# Fitting a minibinder to an ArsR-type domain

The target is a bacterial helix-turn-helix protein of the ArsR type, a family known for regulating transcription. The site spans a helical stretch near its N-terminus, its C-terminal helix and the adjoining loops. Our binder is a 72-residue pair of helices.

Target: MKAAARKIGSVAGDLMPLDQLREAAERLKCTAHPHRLRIIEILFQGNFSVDEIASLCGLSQPATSGHLRLMEAKGLLKSQRAGRAVYYSVAAPQLKGIIDCVHALVSEI

Starting binder: SSIAEDLDAIRVISDWFETMLPLLRFKAQLLKENPSEKNDRNRAFVEEVIADQEALYAKFKKTRDAYLAANS

Co-folded model of the target and the binder:
């Protein structure tokens, strides 16, 4: 036990922390939804209000707000008040890698 | 957090890479087999995405393998 724990400890200095893995997994789960992927695509083009995102996605305002709050809670998005509206933008630049994978796969030959 | 939560995180991330990389490699091969100015540019983009994902997967695999060895 002690010898195995010491060996693991010396290797652990080169590894990703486990809390980063748990966070990454939760973020991947959050992106595994067609409406949330569409929201990410929209928000890489700029920041938009809840009403604008709902219109662009073809979703109700309550459904859109639910997705946005979940994505913000997971650290994918951030919000900011501008006048009478709340606007959303991408907070996790790592989402670009996920979107790039999707775009690479769906592009026409 | 619990071992079960860690194993679930490992599963989710493994599924991502182990699903996405073969699909991306297949796409790159299709573009290579159908050369055109557009497809050559798309292939370059797909190969950049593959390289980035392979680097992330390599780092992830080190952590996964160490965790599984310590907890199995």
């Amino acid at each position: 036990m002690k010898a195995a724990a010491r060996k693991i400890g010396s290797v652990a200095g080169d590894l990703m922390p486990l809390d980063q893995l748990r966070e990454a997994a939760e973020r991947l789960k959050c992106t595994a939804h067609p409406h949330r992927l569409r929201i990410i695509e929209i928000l890489f083009q700029g920041n938009f209000s809840v009403d604008e995102i709902a219109s662009l996605c073809g979703l109700s305002q309550p459904a859109t707000s639910g997705h946005l709050r979940l994505m913000e809670a997971k650290g994918l998005l951030k919000s900011q008040r501008a006048g009478r509206a709340v606007y959303y933008s991408v907070a996790a630049p790592q989402l670009k890698g996920i979107i790039d994978c999707v775009h690479a796969l769906v592009s026409e030959i | 957090s619990s071992i079960a939560e860690d194993l679930d995180a490992i599963r989710v991330i493994s599924d991502w890479f182990e699903t996405m990389l073969p699909l991306l490699r297949f796409k790159a091969q299709l573009l290579k087999e159908n050369p055109s100015e557009k497809n050559d540019r798309n292939r370059a983009f797909v190969e950049e995405v593959i390289a980035d994902q392979e680097a992330l997967y390599a780092k992830f695999k080190k952590t996964r393998d160490a965790y599984l060895a310590a907890n199995s």

Structures and binding changes alike are computed by a model, never measured. Swaps are always in the binder, and each design is built on and compared with the best so far, called the working design.

## Helix 1 and the target's N-terminal stretch

Q: Binder Asp6 forms a salt bridge with target Arg22, and Ile13 rests on target Leu21 and Ala25. Is D6N/I13L a good or bad idea for binding?

A: Good idea: predicted affinity rises, and this becomes the working design. Asn6 hydrogen-bonds to target Arg22 and touches Leu18, although binder Ser1 lets go of Arg22. Leu13 adds target Ala24 to its contacts. Leucine may fit this nonpolar patch better, but either swap could be responsible.

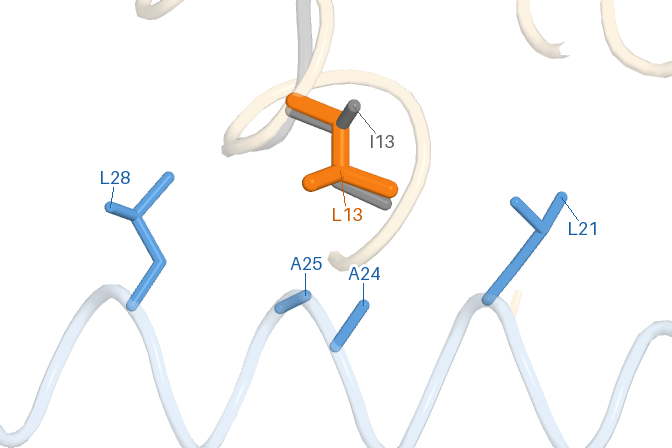
I13L beside target Leu21, Ala24, Ala25 and Leu28, with the old side chain gray, the new one orange and the target blue. Here and below, any dashes link polar atoms that lie close in one sampled model; the text follows the consensus of the predictions, so the two can differ.

Q: Binder Ala9 touches target Arg22, Leu31 meets target Ile109, and Phe45 and Val46 cover target Ala104, with Phe45 also on Asp100. Up, down or flat after A9L/L31Y/F45Q/V46S?

A: Predicted binding is far down, and the model finds no convincing way to dock the binder. Turning two nonpolar contacts on helix 2 polar is one plausible cause.

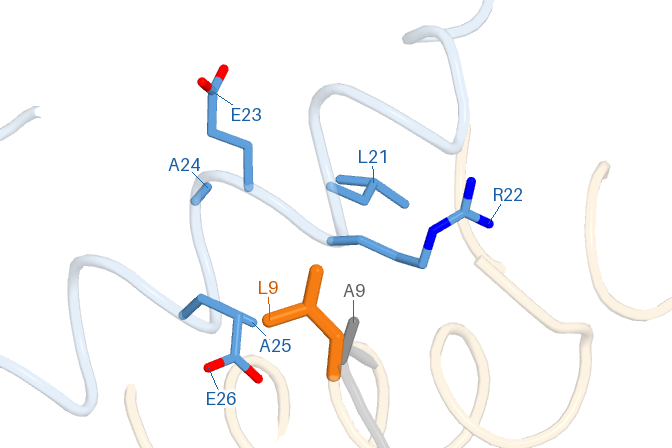
A9L laid onto the earlier pose, near target Leu21, Arg22 and Ala25.

Q: Binder Ala9 sits against target Arg22, and Asn34, in the loop, against target Ile109. Is binding impaired by A9L/N34S?

A: Yes, severely, in the prediction. Leu9 touches target Arg22 and Ala25, and binder Ser1 regains its Arg22 hydrogen bond, but Ser34 only grazes Ile109. Both A9L designs fare badly, hinting at limited room, though neither tests that swap alone.

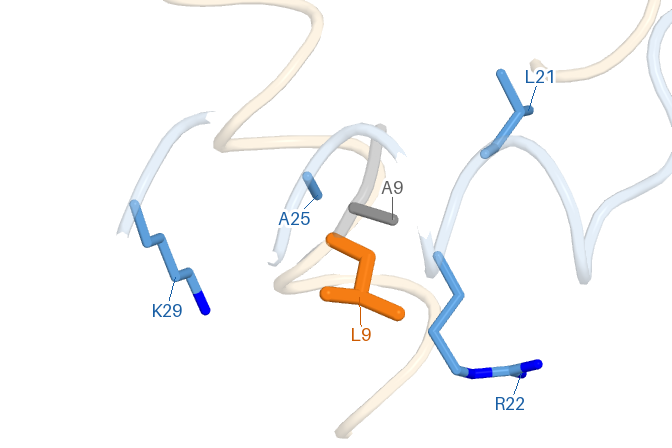
A9L among target Leu21, Arg22, Ala25 and Lys29.

Q: Binder Asn6 engages target Leu18 and Arg22, Leu13 fills the Leu21 patch, Leu23 touches target Leu105, and Asn42 skims target Ser107 and Glu108. What does N6E/L13D/L23A/N42Q do to the strength of the complex?

A: It is predicted to weaken it greatly, leaving no reliable pose. Asp13 is a natural suspect, since burying a charge against nonpolar side chains is costly.

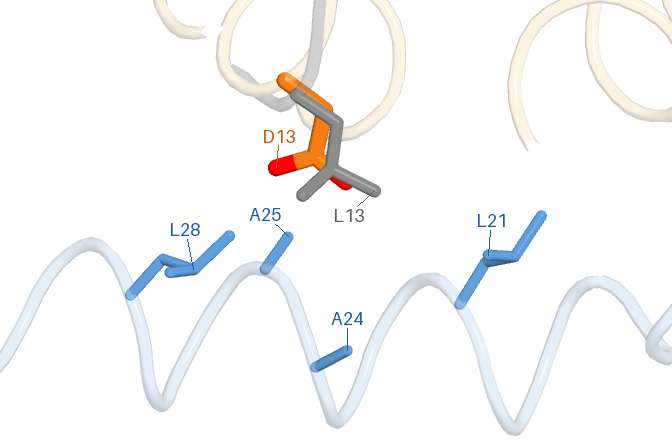
L13D facing target Leu21, Ala24, Ala25 and Leu28.

## The two ends of the interface

Q: Binder Thr63 hydrogen-bonds to the backbone of target Met16 and rests on Met16 and Leu21. Binder Lys59 brushes that methionine, Ala66 touches target Leu15, and Leu23 meets target Leu105. How is binding affected by L23I/K59A/T63K/A66R?

A: Very negatively, the model says. Lys63 lies against target Met16 and Pro17, without the hydrogen bond or the Leu21 contact. Arg66 hardly reaches Leu15, Ala59 has no steady partner, and Ile23 keeps Leu105. Long, charged side chains probably suit this loop less than compact ones.

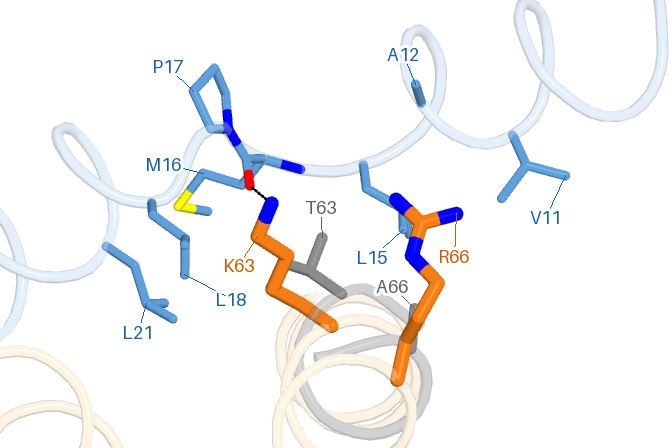
T63K and A66R near target Leu15, Met16, Pro17 and Leu21.

Q: Binder Asp8 pairs with target Lys29 near the like-charged Glu26, and Leu13 occupies the Leu21 patch. Binder Lys27 hydrogen-bonds to target Leu105 and Ser107 and, like Asn34, touches Ile109. How does predicted affinity change with D8W/L13M/K27Y/N34F?

A: It falls steeply, and no trustworthy pose emerges. Lysine's amine suits exposed backbone carbonyls at the end of a helix, a role tyrosine may fill poorly, but the other swaps could matter too.

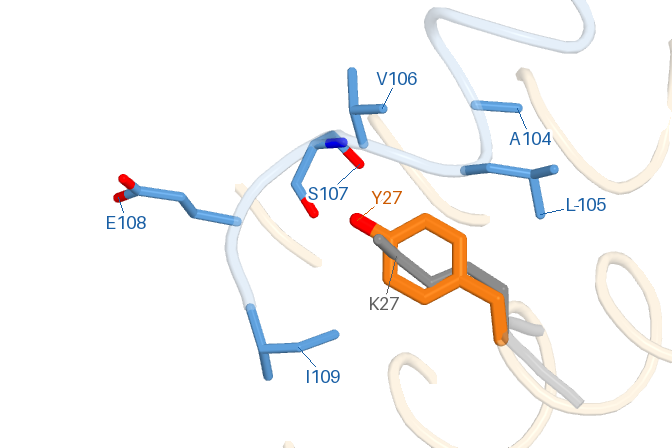
K27Y laid onto the earlier pose, near target Leu105, Ser107 and Ile109.

Q: Binder Leu13 and Phe60 share target Leu21, while Leu30 touches target Ile109 and Ala66 target Leu15. Is L13E/L30A/F60Y/A66S a good or bad idea?

A: Bad idea: predicted binding drops sharply. Glu13 still touches target Leu21 and Ala24 and hydrogen-bonds to the Ala25 backbone. Tyr60 and Ser66 keep their partners, but Ala30 nearly loses Ile109 and binder Thr63 leaves Leu21. Added polarity around this greasy patch likely costs more than the hydrogen bond repays.

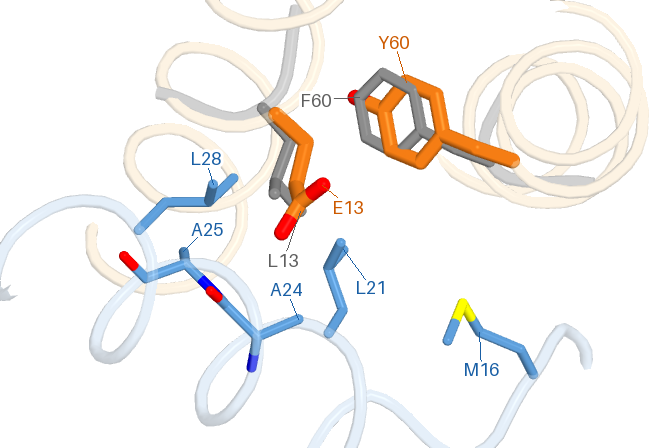
L13E and F60Y around target Met16, Leu21, Ala24 and Ala25.

Q: Binder Leu31 contacts target Ile109, and Val49 target Asp100 and Cys101. Binder Phe60 and Thr63 lean on target Leu21, with Thr63 also bonded to the Met16 backbone. Up, down or flat after L31D/V49T/F60A/T63V?

A: Far down in the prediction, with no dependable pose. The swaps remove nonpolar surface and a hydrogen-bonding hydroxyl, so the damage may be spread along the interface.

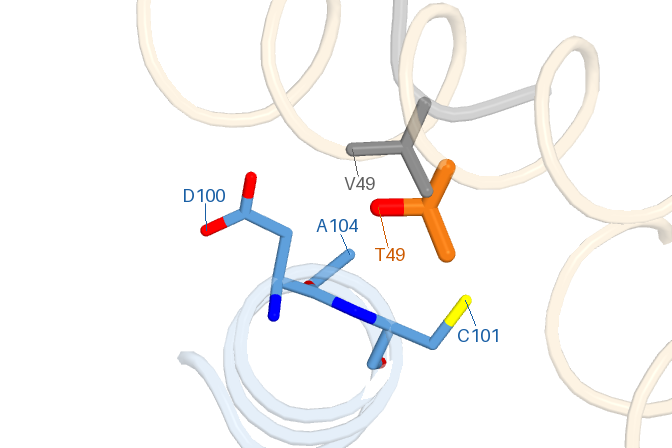
V49T laid onto the earlier pose, near target Asp100, Cys101 and Ala104.

Q: Binder Leu13 sits on the Leu21 patch, Lys27 bonds to target Leu105 and Ser107, Leu31 meets target Ile109, and Val46 target Ala104. Is binding impaired by L13N/K27E/L31M/V46Y?

A: Yes, the predicted loss is large, and the model cannot place the binder with confidence. Glutamate cannot donate lysine's hydrogen bonds, and asparagine is polar for its patch, so either could contribute.

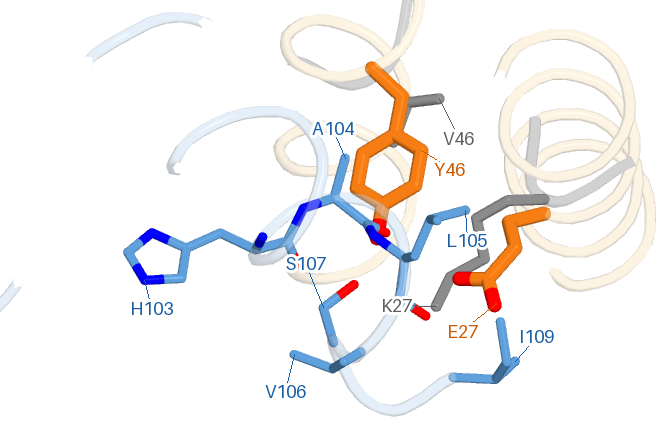
K27E and V46Y laid onto the earlier pose, near target Ala104, Leu105, Ser107 and Ile109.

## The nonpolar face

Q: Binder Asp8 pairs with target Lys29 near Glu26, and Trp16 spans target Leu28, Ile98 and Cys101. Binder Leu23 touches target Leu105, and Leu31 target Ile109. What does D8E/W16F/L23A/L31F do to the complex?

A: It is predicted to strengthen it, and this becomes the working design. Phe31 spreads across target Ser107, Glu108 and Ile109. Phe16 keeps only Leu28, Glu8 and Ala23 just graze their partners, and binder Lys27 retains its backbone bonds while losing its other hydrogen bond to Ser107. Broader cover of the target's tail may outweigh these losses, though no swap is isolated.

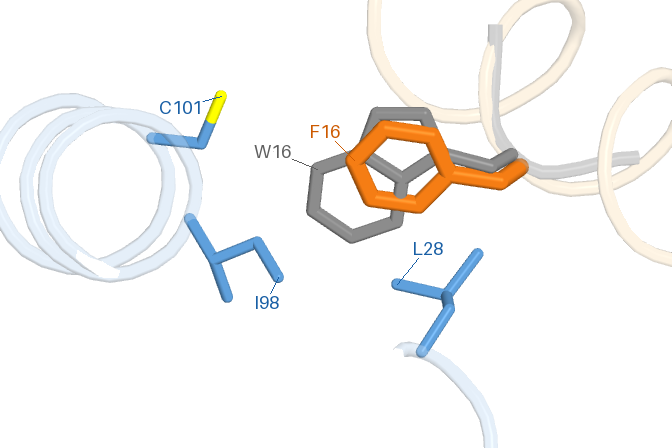
W16F beside target Leu28, Ile98 and Cys101.

Q: Binder Leu13 touches target Leu21, Ala24 and Ala25, and Phe16 target Leu28. Binder Met20 and Val49 meet target Cys101, with Val49 also on Asp100. How is binding affected by L13I/F16W/M20V/V49I?

A: Negatively, by prediction. Trp16 regains target Ile98 and Cys101, Ile13 loses Ala24, and Val20 and Ile49 keep their partners. Extra contacts need not mean a better fit, and the new beta-branched residues may sit less comfortably in helix 1.

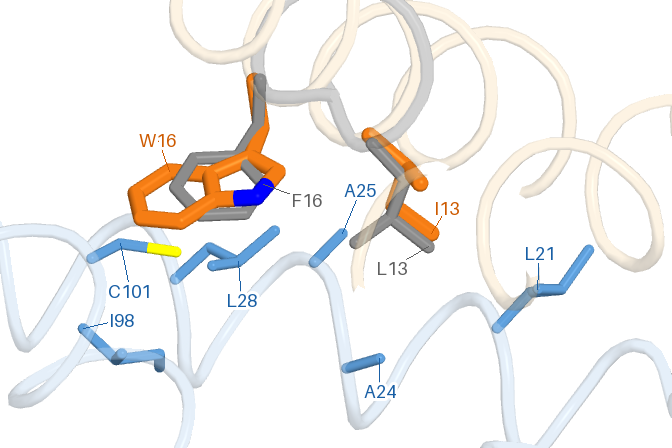
L13I and F16W near target Leu21, Ala25, Leu28, Ile98 and Cys101.

Q: Binder Leu13 and Phe60 flank target Leu21, Leu24 touches target Leu105, and Lys62 forms a salt bridge with target Asp14. How does predicted affinity change with L13V/L24F/F60L/K62A?

A: It falls a long way. Val13 misses target Ala24 and the salt bridge disappears, although Phe24 adds target Cys101 and Leu60 adds Met16. Binder Met20 shifts from Cys101 to Leu105 and Lys27 loses a backbone bond, suggesting that the larger Phe24 may crowd its neighbors.

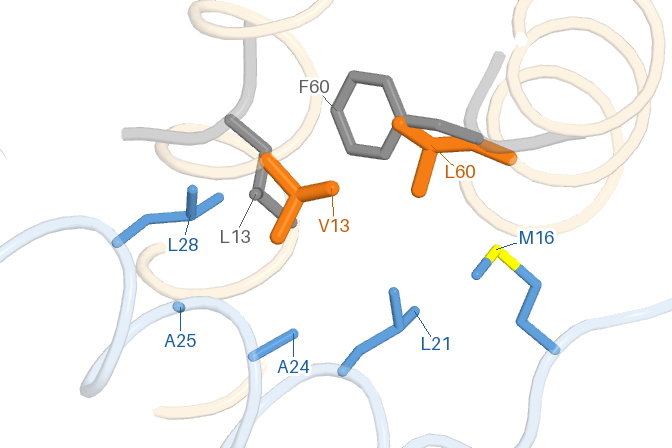
L13V and F60L around target Met16, Leu21, Ala24 and Ala25.

## Around the rim and across the face

Q: Binder Asp40 and Leu56, on helix 2, have no steady target contact. Is D40A/L56K a good or bad idea?

A: Neither, really. Predicted binding holds steady, and the working design stays. Ala40 remains out of contact and Lys56 only brushes target Gly97, so little changes at the interface.

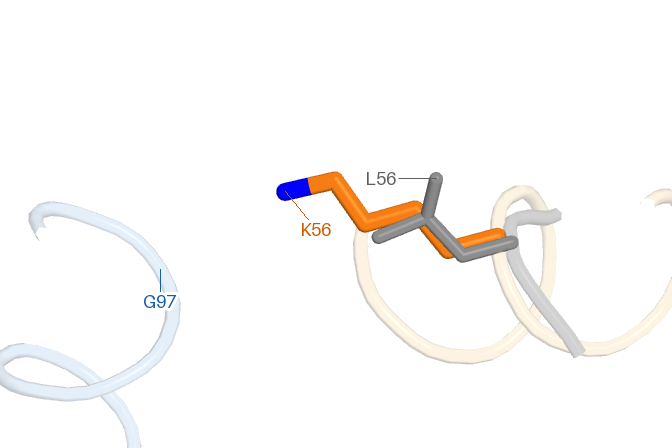
L56K near target Gly97.

Q: Binder Leu13 covers the Leu21 patch, Met20 touches target Cys101, Phe45 lies over target Asp100, His103 and Ala104, and Lys62 pairs with target Asp14. Up, down or flat after L13M/M20I/F45W/K62Y?

A: Down, says the model. Met13 extends to target Leu28, Ile20 adds Leu105, and Trp45 keeps the same partners. Tyr62 trades the salt bridge for contact with target Val11 and Leu15, while binder Thr63 stops resting on Met16 and Leu21. These losses may outweigh the new packing.

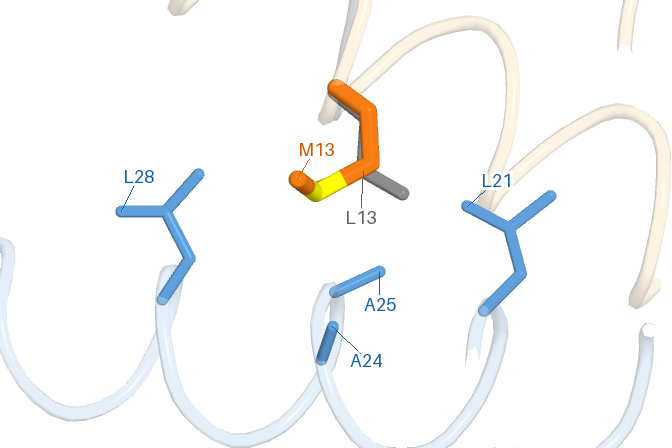
L13M beside target Leu21, Ala24, Ala25 and Leu28.

Q: Binder Ile3 and Asp52 make no lasting contact with the target. Is binding impaired by I3K/D52K?

A: No, it is predicted to be preserved, and the working design is unchanged. Neither lysine finds a partner, which probably explains why the added charge matters so little.

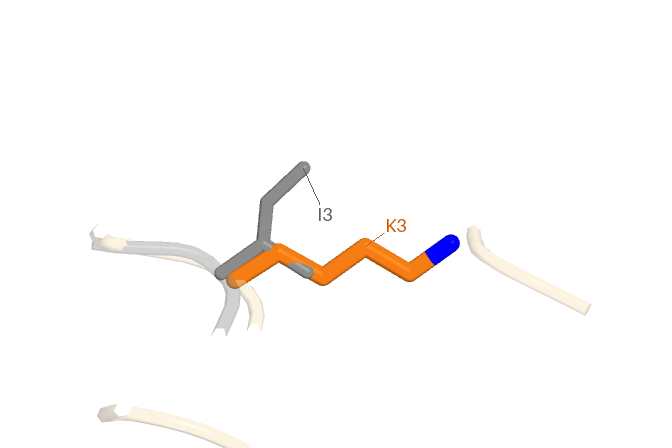
I3K, with no target residue close enough to draw.

Q: Binder Ile3 is clear of the target, and Lys59 just skims target Met16. What does I3K/K59A do to the complex?

A: Nothing notable in the prediction, so the working design stands. Lys3 stays clear and Ala59 grazes target Ile8. This suggests K59A was not the main problem when it accompanied L23I/T63K/A66R.

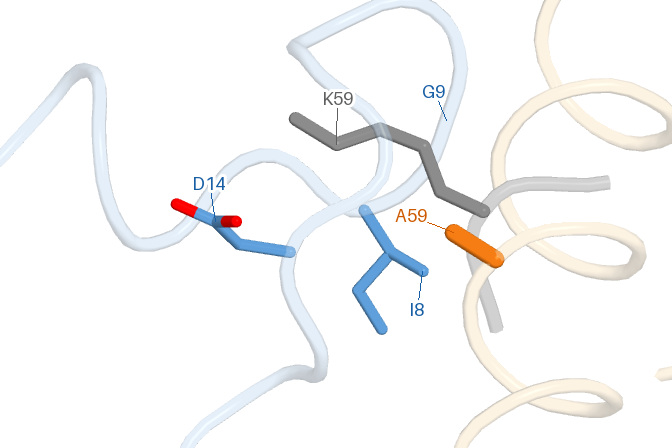
K59A near target Ile8, Gly9 and Asp14.

## What this target wants

The best design carries D6N/D8E/I13L/W16F/L23A/L31F. It is predicted to bind far better than the start, with a confidently modelled interface.

Final binder: SSIAENLEAIRVLSDFFETMLPALRFKAQLFKENPSEKNDRNRAFVEEVIADQEALYAKFKKTRDAYLAANS

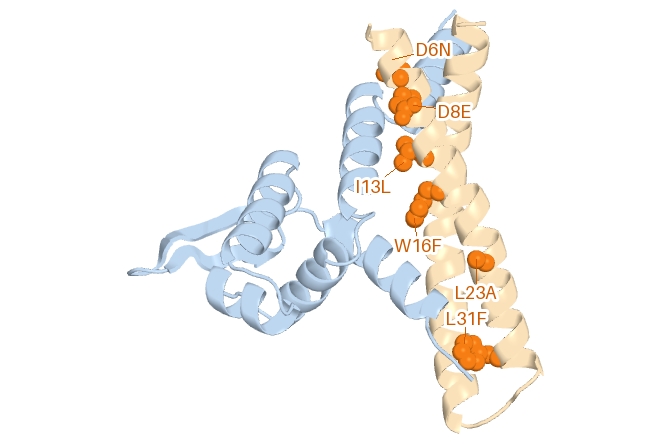
The final complex, with the target pale blue, the binder pale orange and the side chains that differ from the start as orange spheres.

The predictions favor a well-fitted nonpolar face, though grouped swaps leave individual preferences tentative. Binder Leu13 and Phe60 cover target Leu21. Binder Phe16, Met20, Leu24, Phe45, Val46 and Val49 line the surface formed by target Leu28, Cys101, Ala104 and Leu105, while an aromatic Phe31 covers the tail around Ile109.

Around that face, the favored polar partners are binder Asn6 for target Arg22, Lys27 for the Leu105 and Ser107 backbone, Lys62 for Asp14, and Thr63 for the Met16 backbone. The predictions argue for keeping binder positions 9 and 66 small, and against polar residues at 13, replacing Lys27, or adding bulk merely to gain contacts. Binder positions 3, 40, 52, 56 and 59 tolerate the swaps tried, with no predicted gain.